Researcher: The target is an Elp3/MiaA/NifB-like radical SAM core domain-containing protein.

Target sequence: MSKPIEATIKNQWIVANRGTKNPVDSQKPYGWLIEKERTAEGAIEDTAIIFLTNRECPFHCLMCDLWKNTTDKSVPIGAIPNQIKGVLKQMPKVKHLKLYNSGSFFDKNAIAIADYEAIADLLSGFETVIVESHPKFIDEKVLGFKKLLKPELQVAIGLETVHPEILKKLNKQMTLDDFEHSVNYLSQNGIKSRAFILLRTPFMSETEGIYWAKKSIDFAFNIGVECCTVIPVRAGNGAMDLLLQQGAFCLPNIQSLETVLEYGISLNNGRVFADIWDLEKFSNCQKCMEQKTIRLSKMNLTQQLTNHVNCTCEVV

Starting minibinder: MVFRLGFDTSGFNDPDRAVLEEMRRRFSDPGNPDVFTISLFDLRKLRRKYPGATSIFDLILSFRRRR

Computed backbone of the complex, before any changes:
């Protein structure tokens, strides 16, 4: 059965309580998506995301479910270029591309350095390329890849939270100093950074979730991050489901996501987006959920506050 | 909150294939049966209609992590 809360949340406990992986093919991405995104320049443009299949991240963050669509061993040389090439043949042409590999693009065990040139050659038609990485892998490999690219390179990094105790409990293997060092390194080399920020991690009340998400946005912009994405924390990875069952984790509500997005946009210090993919679990009223999702989407695209949705569907 | 998307359509079992067939019929792009244009609301309706199609929805919902 599950171990006691907090005192036993360690790498081994997290791994032991993960579920099974989905079947994947090392020669195929597990999917791709095109959505509209507000650019830093103020235009609303199509951005594609390719979800690359590669070896599982070496870190075992408590909240992470990215491992589900990964391989146990490094994919063969040429596999990552083949995955990208296959998607580019079938998707419409867009200006901006995210290559999200369920971990770190610059982890050489996930994406071999030997593939960097072939990857970069496939990307020459894009204006912007965004990749993700943990701070541990942000080093000279980034500059090596940048030198091969025609498009602008940006790097997205999981900040998660600036709560000093909870960041440690997430098993991220990262300090705030590590995050800041990575952002500074990228900035000094002309590379914009993005931050992923969690709304209501385990061990937080609703009010604490809002507070620390706001503080995380403040920190990210203060050190030079250009774009923040606020992600409401979900169960579904095994370990998080146990914490939910034990009461150590509670789902945020959609109103809290609205509050944090409003705050971030009002700072006018960079772009702030809310993750709106599937918000059903964060609301008790389907009509309110749908109307608030539309509102959140509009705020994402305009980077302006829009009128509140007042829902009377649920009576206290 | 309309998205275009694609994914590896091979290897799904009967409940998942029923979802895939409906997606191809209602939401596929002209000339490409494996490129879909679909709203978040329609995805939610499909999930409710096909509760046994866990693999295809687990895959599609995994896209929510990084957008």
């Amino acid at each position: 059965m599950s171990k006691p809360i907090e005192a036993t949340i360690k790498n081994q406990w997290i791994v032991a309580n993960r579920g099974t992986k989905n079947p994947v093919d090392s020669q195929k991405p597990y999917g791709w998506l095109i959505e509209k995104e507000r650019t830093a320049e103020g235009a609303i443009e199509d951005t594609a995301i390719i979800f690359l299949t590669n070896r599982e991240c070496p870190f075992h963050c408590l909240m992470c479910d990215l491992w589900k669509n990964t391989t146990d061993k490094s994919v063969p040389i040429g596999a990552i270029p083949n995955q990208i090439k296959g998607v580019l043949k079938q998707m419409p042409k867009v200006k901006h591309l995210k290559l999200y590999n369920s971990g770190s693009f610059f982890d050489k065990n996930a994406i071999a350095i030997a593939d960097y040139e072939a990857i970069a050659d496939l990307l020459s038609g894009f204006e912007t390329v965004i990749v993700e990485s943990h701070p541990k892998f942000i080093d000279e490999k980034v500059l090596g890849f940048k030198k091969l690219l025609k498009p602008e390179l940006q790097v997205a990094i999981g900040l998660e939270t600036v709560h000093p105790e909870i960041l440690k409990k997430l098993n991220k293997q990262m300090t705030l100093d590590d995050f800041e060092h990575s952002v500074n390194y990228l900035s000094q080399n002309g590379i914009k950074s993005r931050a992923f920020i969690l709304l209501r991690t385990p061990f937080m009340s609703e009010t604490e979730g809002i507070y620390w998400a706001k503080k995380s946005i403040d920190f990210a912009f203060n050190i030079g991050v250009e774009c923040c994405t606020v992600i409401p924390v979900r169960a579904g990875n095994g370990a998080m489901d146990l914490l939910l069952q034990q009461g150590a984790f509670c789902l945020p509500n959609i109103q809290s996501l609205e509050t944090v997005l409003e705050y971030g946009i009002s700072l006018n210090n960079g772009r702030v987006f809310a993750d709106i993919w599937d918000l059903e679990k964060f609301s008790n009223c389907q009509k309110c959920m749908e109307q608030k999702t539309i509102r959140l989407s509009k705020m994402n695209l305009t980077q302006q506050l829009t009128n509140h949705v007042n829902c009377t569907c649920e009576v206290v | 909150m309309v998205f275009r998307l694609g994914f590896d359509t091979s290897g799904f079992n009967d409940p998942d294939r029923a979802v895939l067939e409906e997606m191809r019929r209602r939401f596929s792009d002209p000339g490409n049966p494996d490129v879909f244009t679909i709203s978040l609301f329609d995805l939610r309706k499909l999930r409710r209609k096909y509760p046994g199609a866990t693999s295809i929805f687990d895959l599609i919902l995994s896209f929510r992590r990084r957008r």

Modeller: Every structure and outcome here is predicted rather than measured.

Researcher: Binder L59 touches target Y30, R66 touches target L66 and F196, and R67 contacts target L33, E35, I49 and W277. True or false: the L59M/R66H/R67M mutant is predicted to outperform the starting sequence.

Modeller: False, it falls far short. The pose shifts, M59 moves to target P23, H66 keeps target F196, and M67 makes only glancing contacts. Losing the salt bridge to target E35 may contribute.

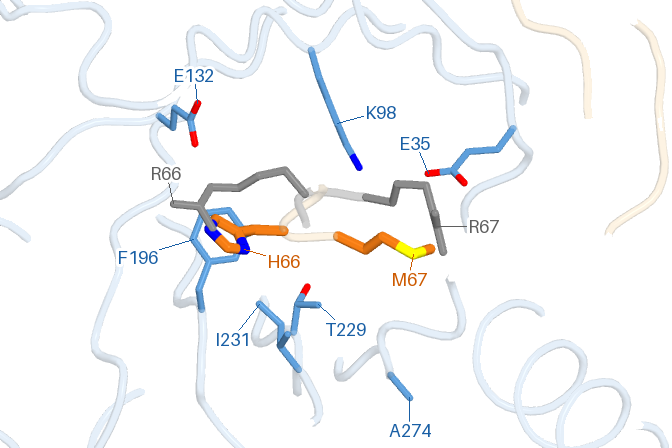
R67M and R66H near target E35 and F196, with old side chains gray, new ones orange and target residues blue. Dashes in these pictures mark polar contacts in a single prediction; only those that persist from model to model count as bonds in the text.

Researcher: Binder G6 pairs with target W32's backbone, and R64 contacts target D65, R234 and W277. Relative to the parent sequence, is G6L/R64G/R66K predicted to bind tighter or looser?

Modeller: Much looser. L6 keeps the pairing and K66 reaches target Y100, but G64 loses the salt bridge to target D65 and most packing. Glycine may also weaken the binder's third helix.

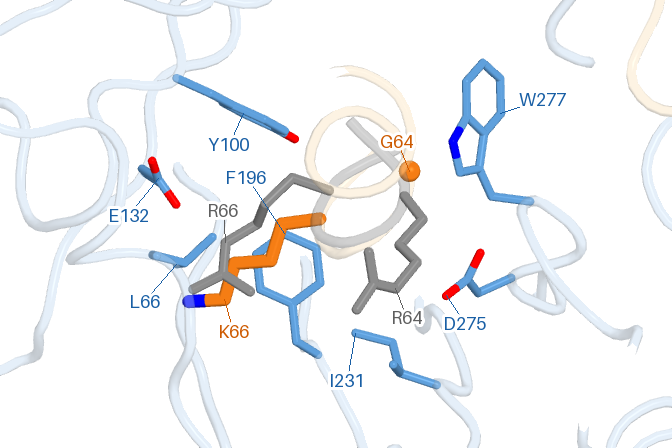
R66K and R64G near target Y100, F196 and W277.

Researcher: Binder M1 rests against target I276, T293, I294 and S297, N32 grazes target Q90, and F63 covers target Y30, G31, F51 and W277. How's predicted binding affected by M1N/N32Y/F63T/R66F?

Modeller: Very negatively. N1 and Y32 find no steady partner, T63 keeps only target G31 and F51, and F66 moves to target I276. Reduced hydrophobic coverage at positions 1 and 63 is a plausible cause.

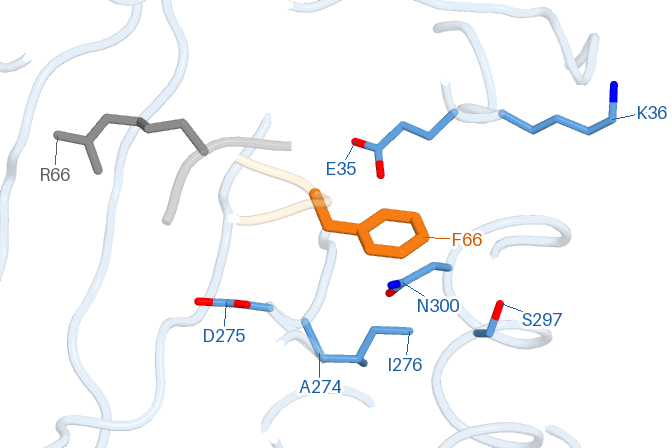
R66F near target I276 and N300, with the old binder overlaid on the new pose.

Researcher: Binder F3, in the first strand, touches target L33, E35 and W277; helical L43 also touches that tryptophan. True or false: F3L/L43I/F63M is predicted to outperform the parent sequence.

Modeller: True, and it becomes the parent sequence. L3 keeps target W277, I43 loses contact, and M63 keeps target G31 and F51. These reduced contacts don't explain the gain, though new packing elsewhere, by binder F41 and L61, might help.

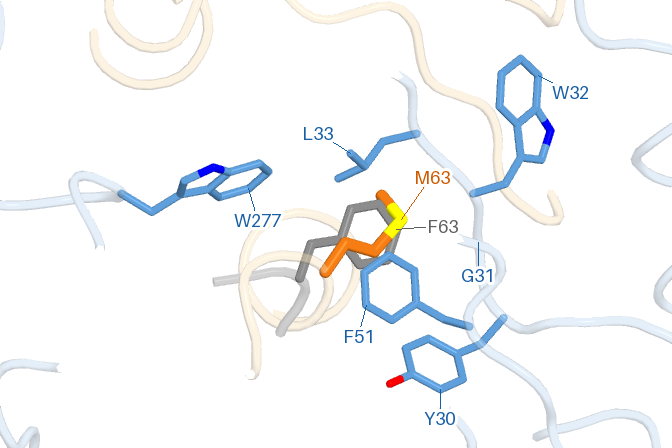
F63M near target Y30, G31 and F51.

Researcher: Binder F7 grazes target Y30 and G31. In the second helix, L40 touches target I276 and W277, F41 touches target E290, T293 and I294, and R44 salt-bridges target E290. Is F7Y/L40M/F41Y/R44I predicted to bind tighter or looser?

Modeller: Much looser. The pose shifts: Y7 reaches target N22, M40 touches target W277 and D278, Y41 keeps only target E290, and I44 loses the salt bridge. Binder M1 also leaves target T293 and I294, so uncovering that helix may be costly.

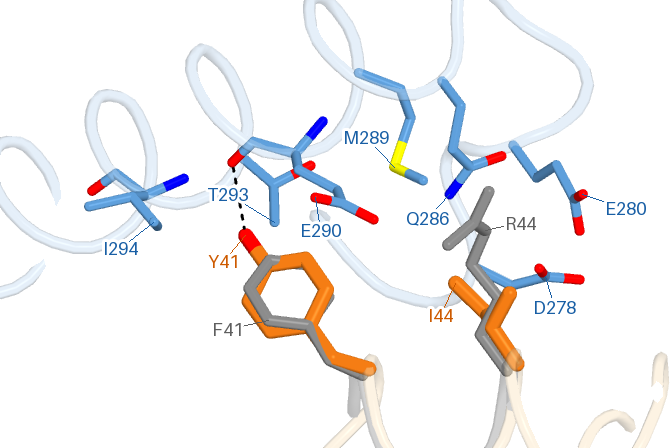
R44I and F41Y near target M289, E290 and I294.

Researcher: Binder L5 touches target L33, and S62 hydrogen-bonds to target N69. How's predicted binding affected by L5I/F41H/S62D?

Modeller: Negatively. I5 and D62 preserve those contacts, but H41 only brushes target E290, and binder M1 loses packing. The more polar histidine probably suits that helical surface less than phenylalanine.

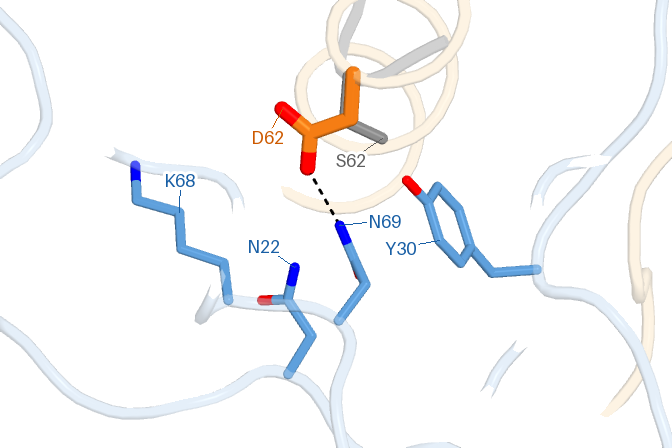
S62D near target K68 and N69.

Researcher: Binder L3 touches target W277, D8 and R66 salt-bridge target K28 and E160 respectively, and R67 now makes only faint contacts. True or false: L3R/D8Y/R66K/R67I is predicted to outperform the parent sequence.

Modeller: False, it underperforms. R3 pairs with target E35, Y8 lies against target W32, and I67 reaches target I231. These gains may not repay the salt bridges lost at binder positions 8 and 66.

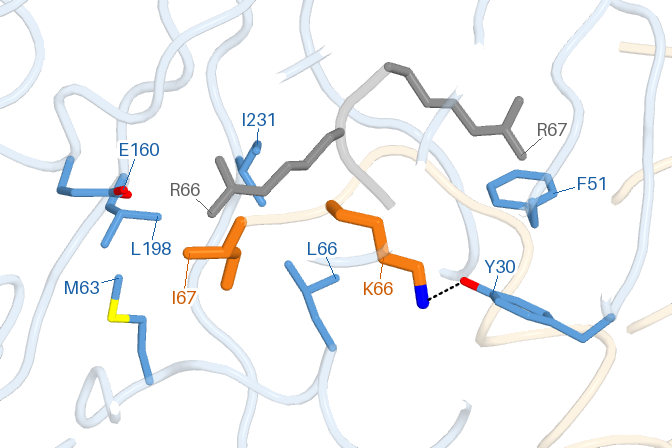
R67I and R66K near target M63, L66 and I231, with the old binder overlaid on the new pose.

Researcher: Binder R4 pairs with target I34's backbone, I60 grazes target W277, and R65 has no steady partner. Is R4M/I60V/R65E/R66N predicted to bind tighter or looser?

Modeller: Neither; modelled affinity roughly matches, so the parent sequence stays. M4 keeps the pairing, V60 remains peripheral, and N66 touches target I231. E65's salt bridge to target K98 may offset the one lost at position 66.

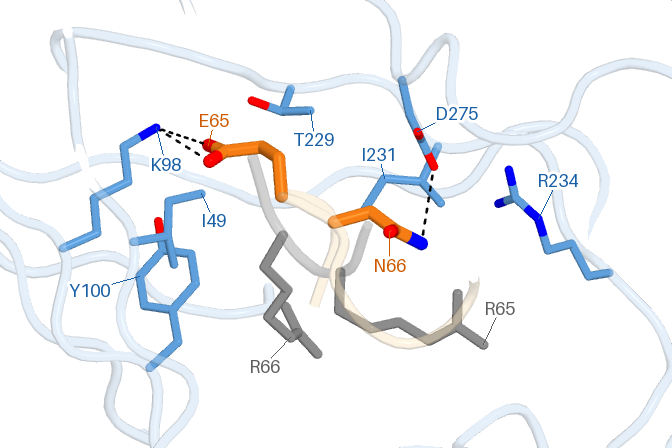
R65E and R66N near target K98 and I231, with the old binder overlaid on the new pose.

Researcher: Binder L5 sits against target L33, and binder M63 against target G31 and F51. How's predicted binding affected by L5M/M63F/R65F?

Modeller: It isn't, really. M5 keeps its contact, F63 adds target Y30, L33 and W277, and F65 meets target T229. Position 63 seems to accept either large hydrophobic side chain.

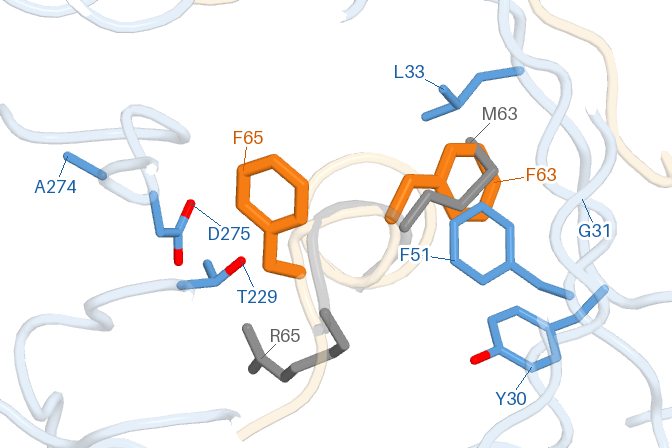
R65F and M63F near target Y30, F51 and T229.

Researcher: Binder R48 grazes target Q286, L61 touches target W277 and D278, and R67 is loosely engaged. True or false: R48N/L61W/R67L is predicted to outperform the parent sequence.

Modeller: False, they roughly tie. W61 keeps both partners, while N48 and L67 have no steady ones. Those arginines probably contribute little in this parent sequence.

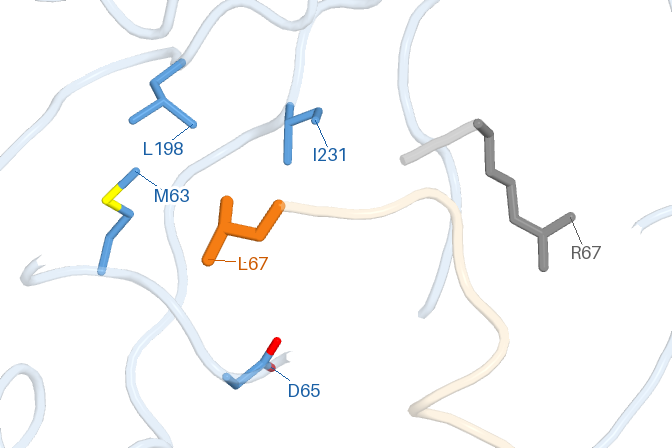
R67L near target D65 and I231, with the old binder overlaid on the new pose.

Researcher: Binder G6 meets target W32 through backbone alone. Is G6R/R48K/R67V predicted to bind tighter or looser?

Modeller: Looser. R6 adds a hydrogen bond to target Q90, K48 salt-bridges target E280, and V67 hardly engages. Binder D8 loses its salt bridge to target K28, which may matter, but the contacts give no clear explanation.

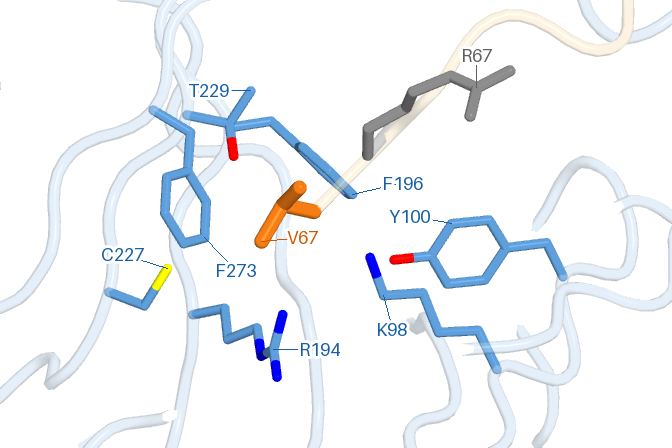
R67V near target Y100, F196 and T229.

Researcher: Binder R4 touches target W32 and P92, and V35, in a loop, shares that tryptophan. How's predicted binding affected by R4I/V35L/R66I?

Modeller: Negatively. L35 keeps its contact, but I4 loses target P92, and I66 retains only target F196. Losing the salt bridge to target E160 without a replacement could contribute.

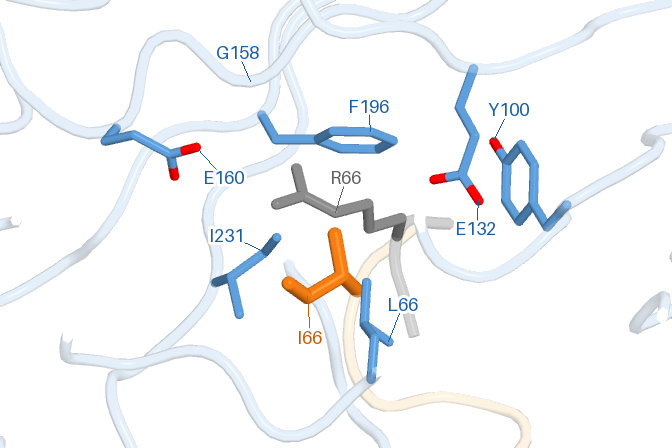
R66I near target L66, E160 and F196.

Researcher: Binder V35 touches target W32, R44 contacts target Q286, M289 and E290, and L61 and R64 both touch target W277. True or false: V35I/R44L/L61D/R64L is predicted to outperform the parent sequence.

Modeller: True, and these edits carry forward. I35 adds target Q90. L44 and L64 lie against target W277, and D61 hydrogen-bonds to it despite nearby target D278's like charge. Enclosing the tryptophan and removing binder R64's repulsion with target R234 may both help, though no edit is isolated.

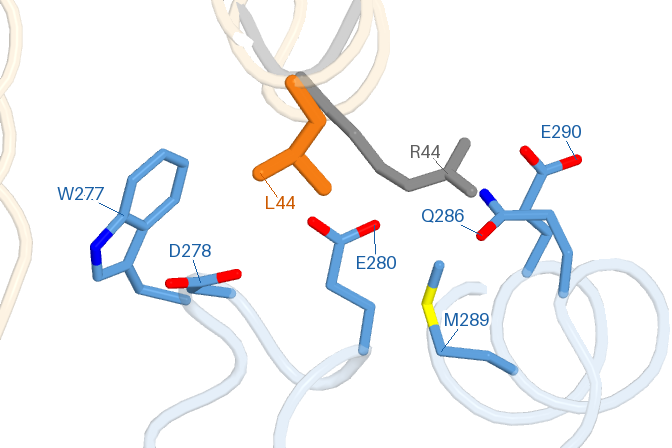
R44L near target W277, D278 and E290.

Researcher: Binder F41 covers target E290, T293 and I294, S62 bonds to target N69, and L44 and L64 touch target W277. Is F41E/L44A/S62F/L64G predicted to bind tighter or looser?

Modeller: Looser. F62 gains packing against target Y30 and L66, but E41 and A44 lose steady contact, and G64 only skims the surface. Stripping three hydrophobic side chains probably outweighs adding one.

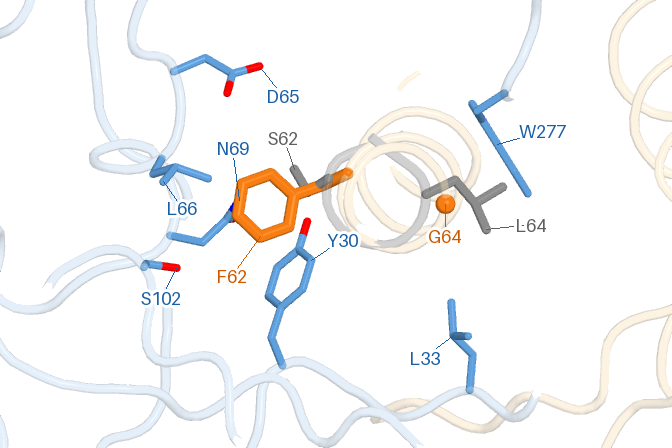
S62F and L64G near target Y30, N69 and W277.

Researcher: Which design comes out best overall?

Modeller: The predictions favor the one carrying F3L, V35I, L43I, R44L, L61D, F63M and R64L: MVLRLGFDTSGFNDPDRAVLEEMRRRFSDPGNPDIFTISLFDILKLRRKYPGATSIFDLIDSMLRRR

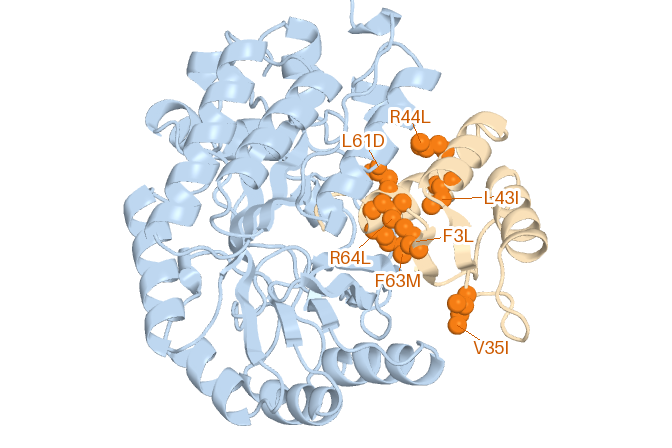
The final complex, with the target pale blue, the binder pale orange and side chains that differ from the start as orange spheres.

Researcher: What does this target want from a binder?

Modeller: The predictions favor hydrophobic side chains around target W277, supplied by binder L40, I43, L44 and L64, with M1 and F41 covering target T293 and I294. They favor methionine or phenylalanine at binder position 63, against target G31 and F51, and backbone pairing from positions 4 and 6 to target I34 and W32. Complementary charges complete the modelled interface: binder D8 with target K28, R47 with target D278 and E280, and D58 with target K68.

They disfavor mutants with more polar residues at binder position 41, bulky ones at 6 or glycine at 64. Most mutants replacing binder R66 also fare worse, whereas position 65 appears tolerant. Because the edits always come in groups, each preference remains an inference.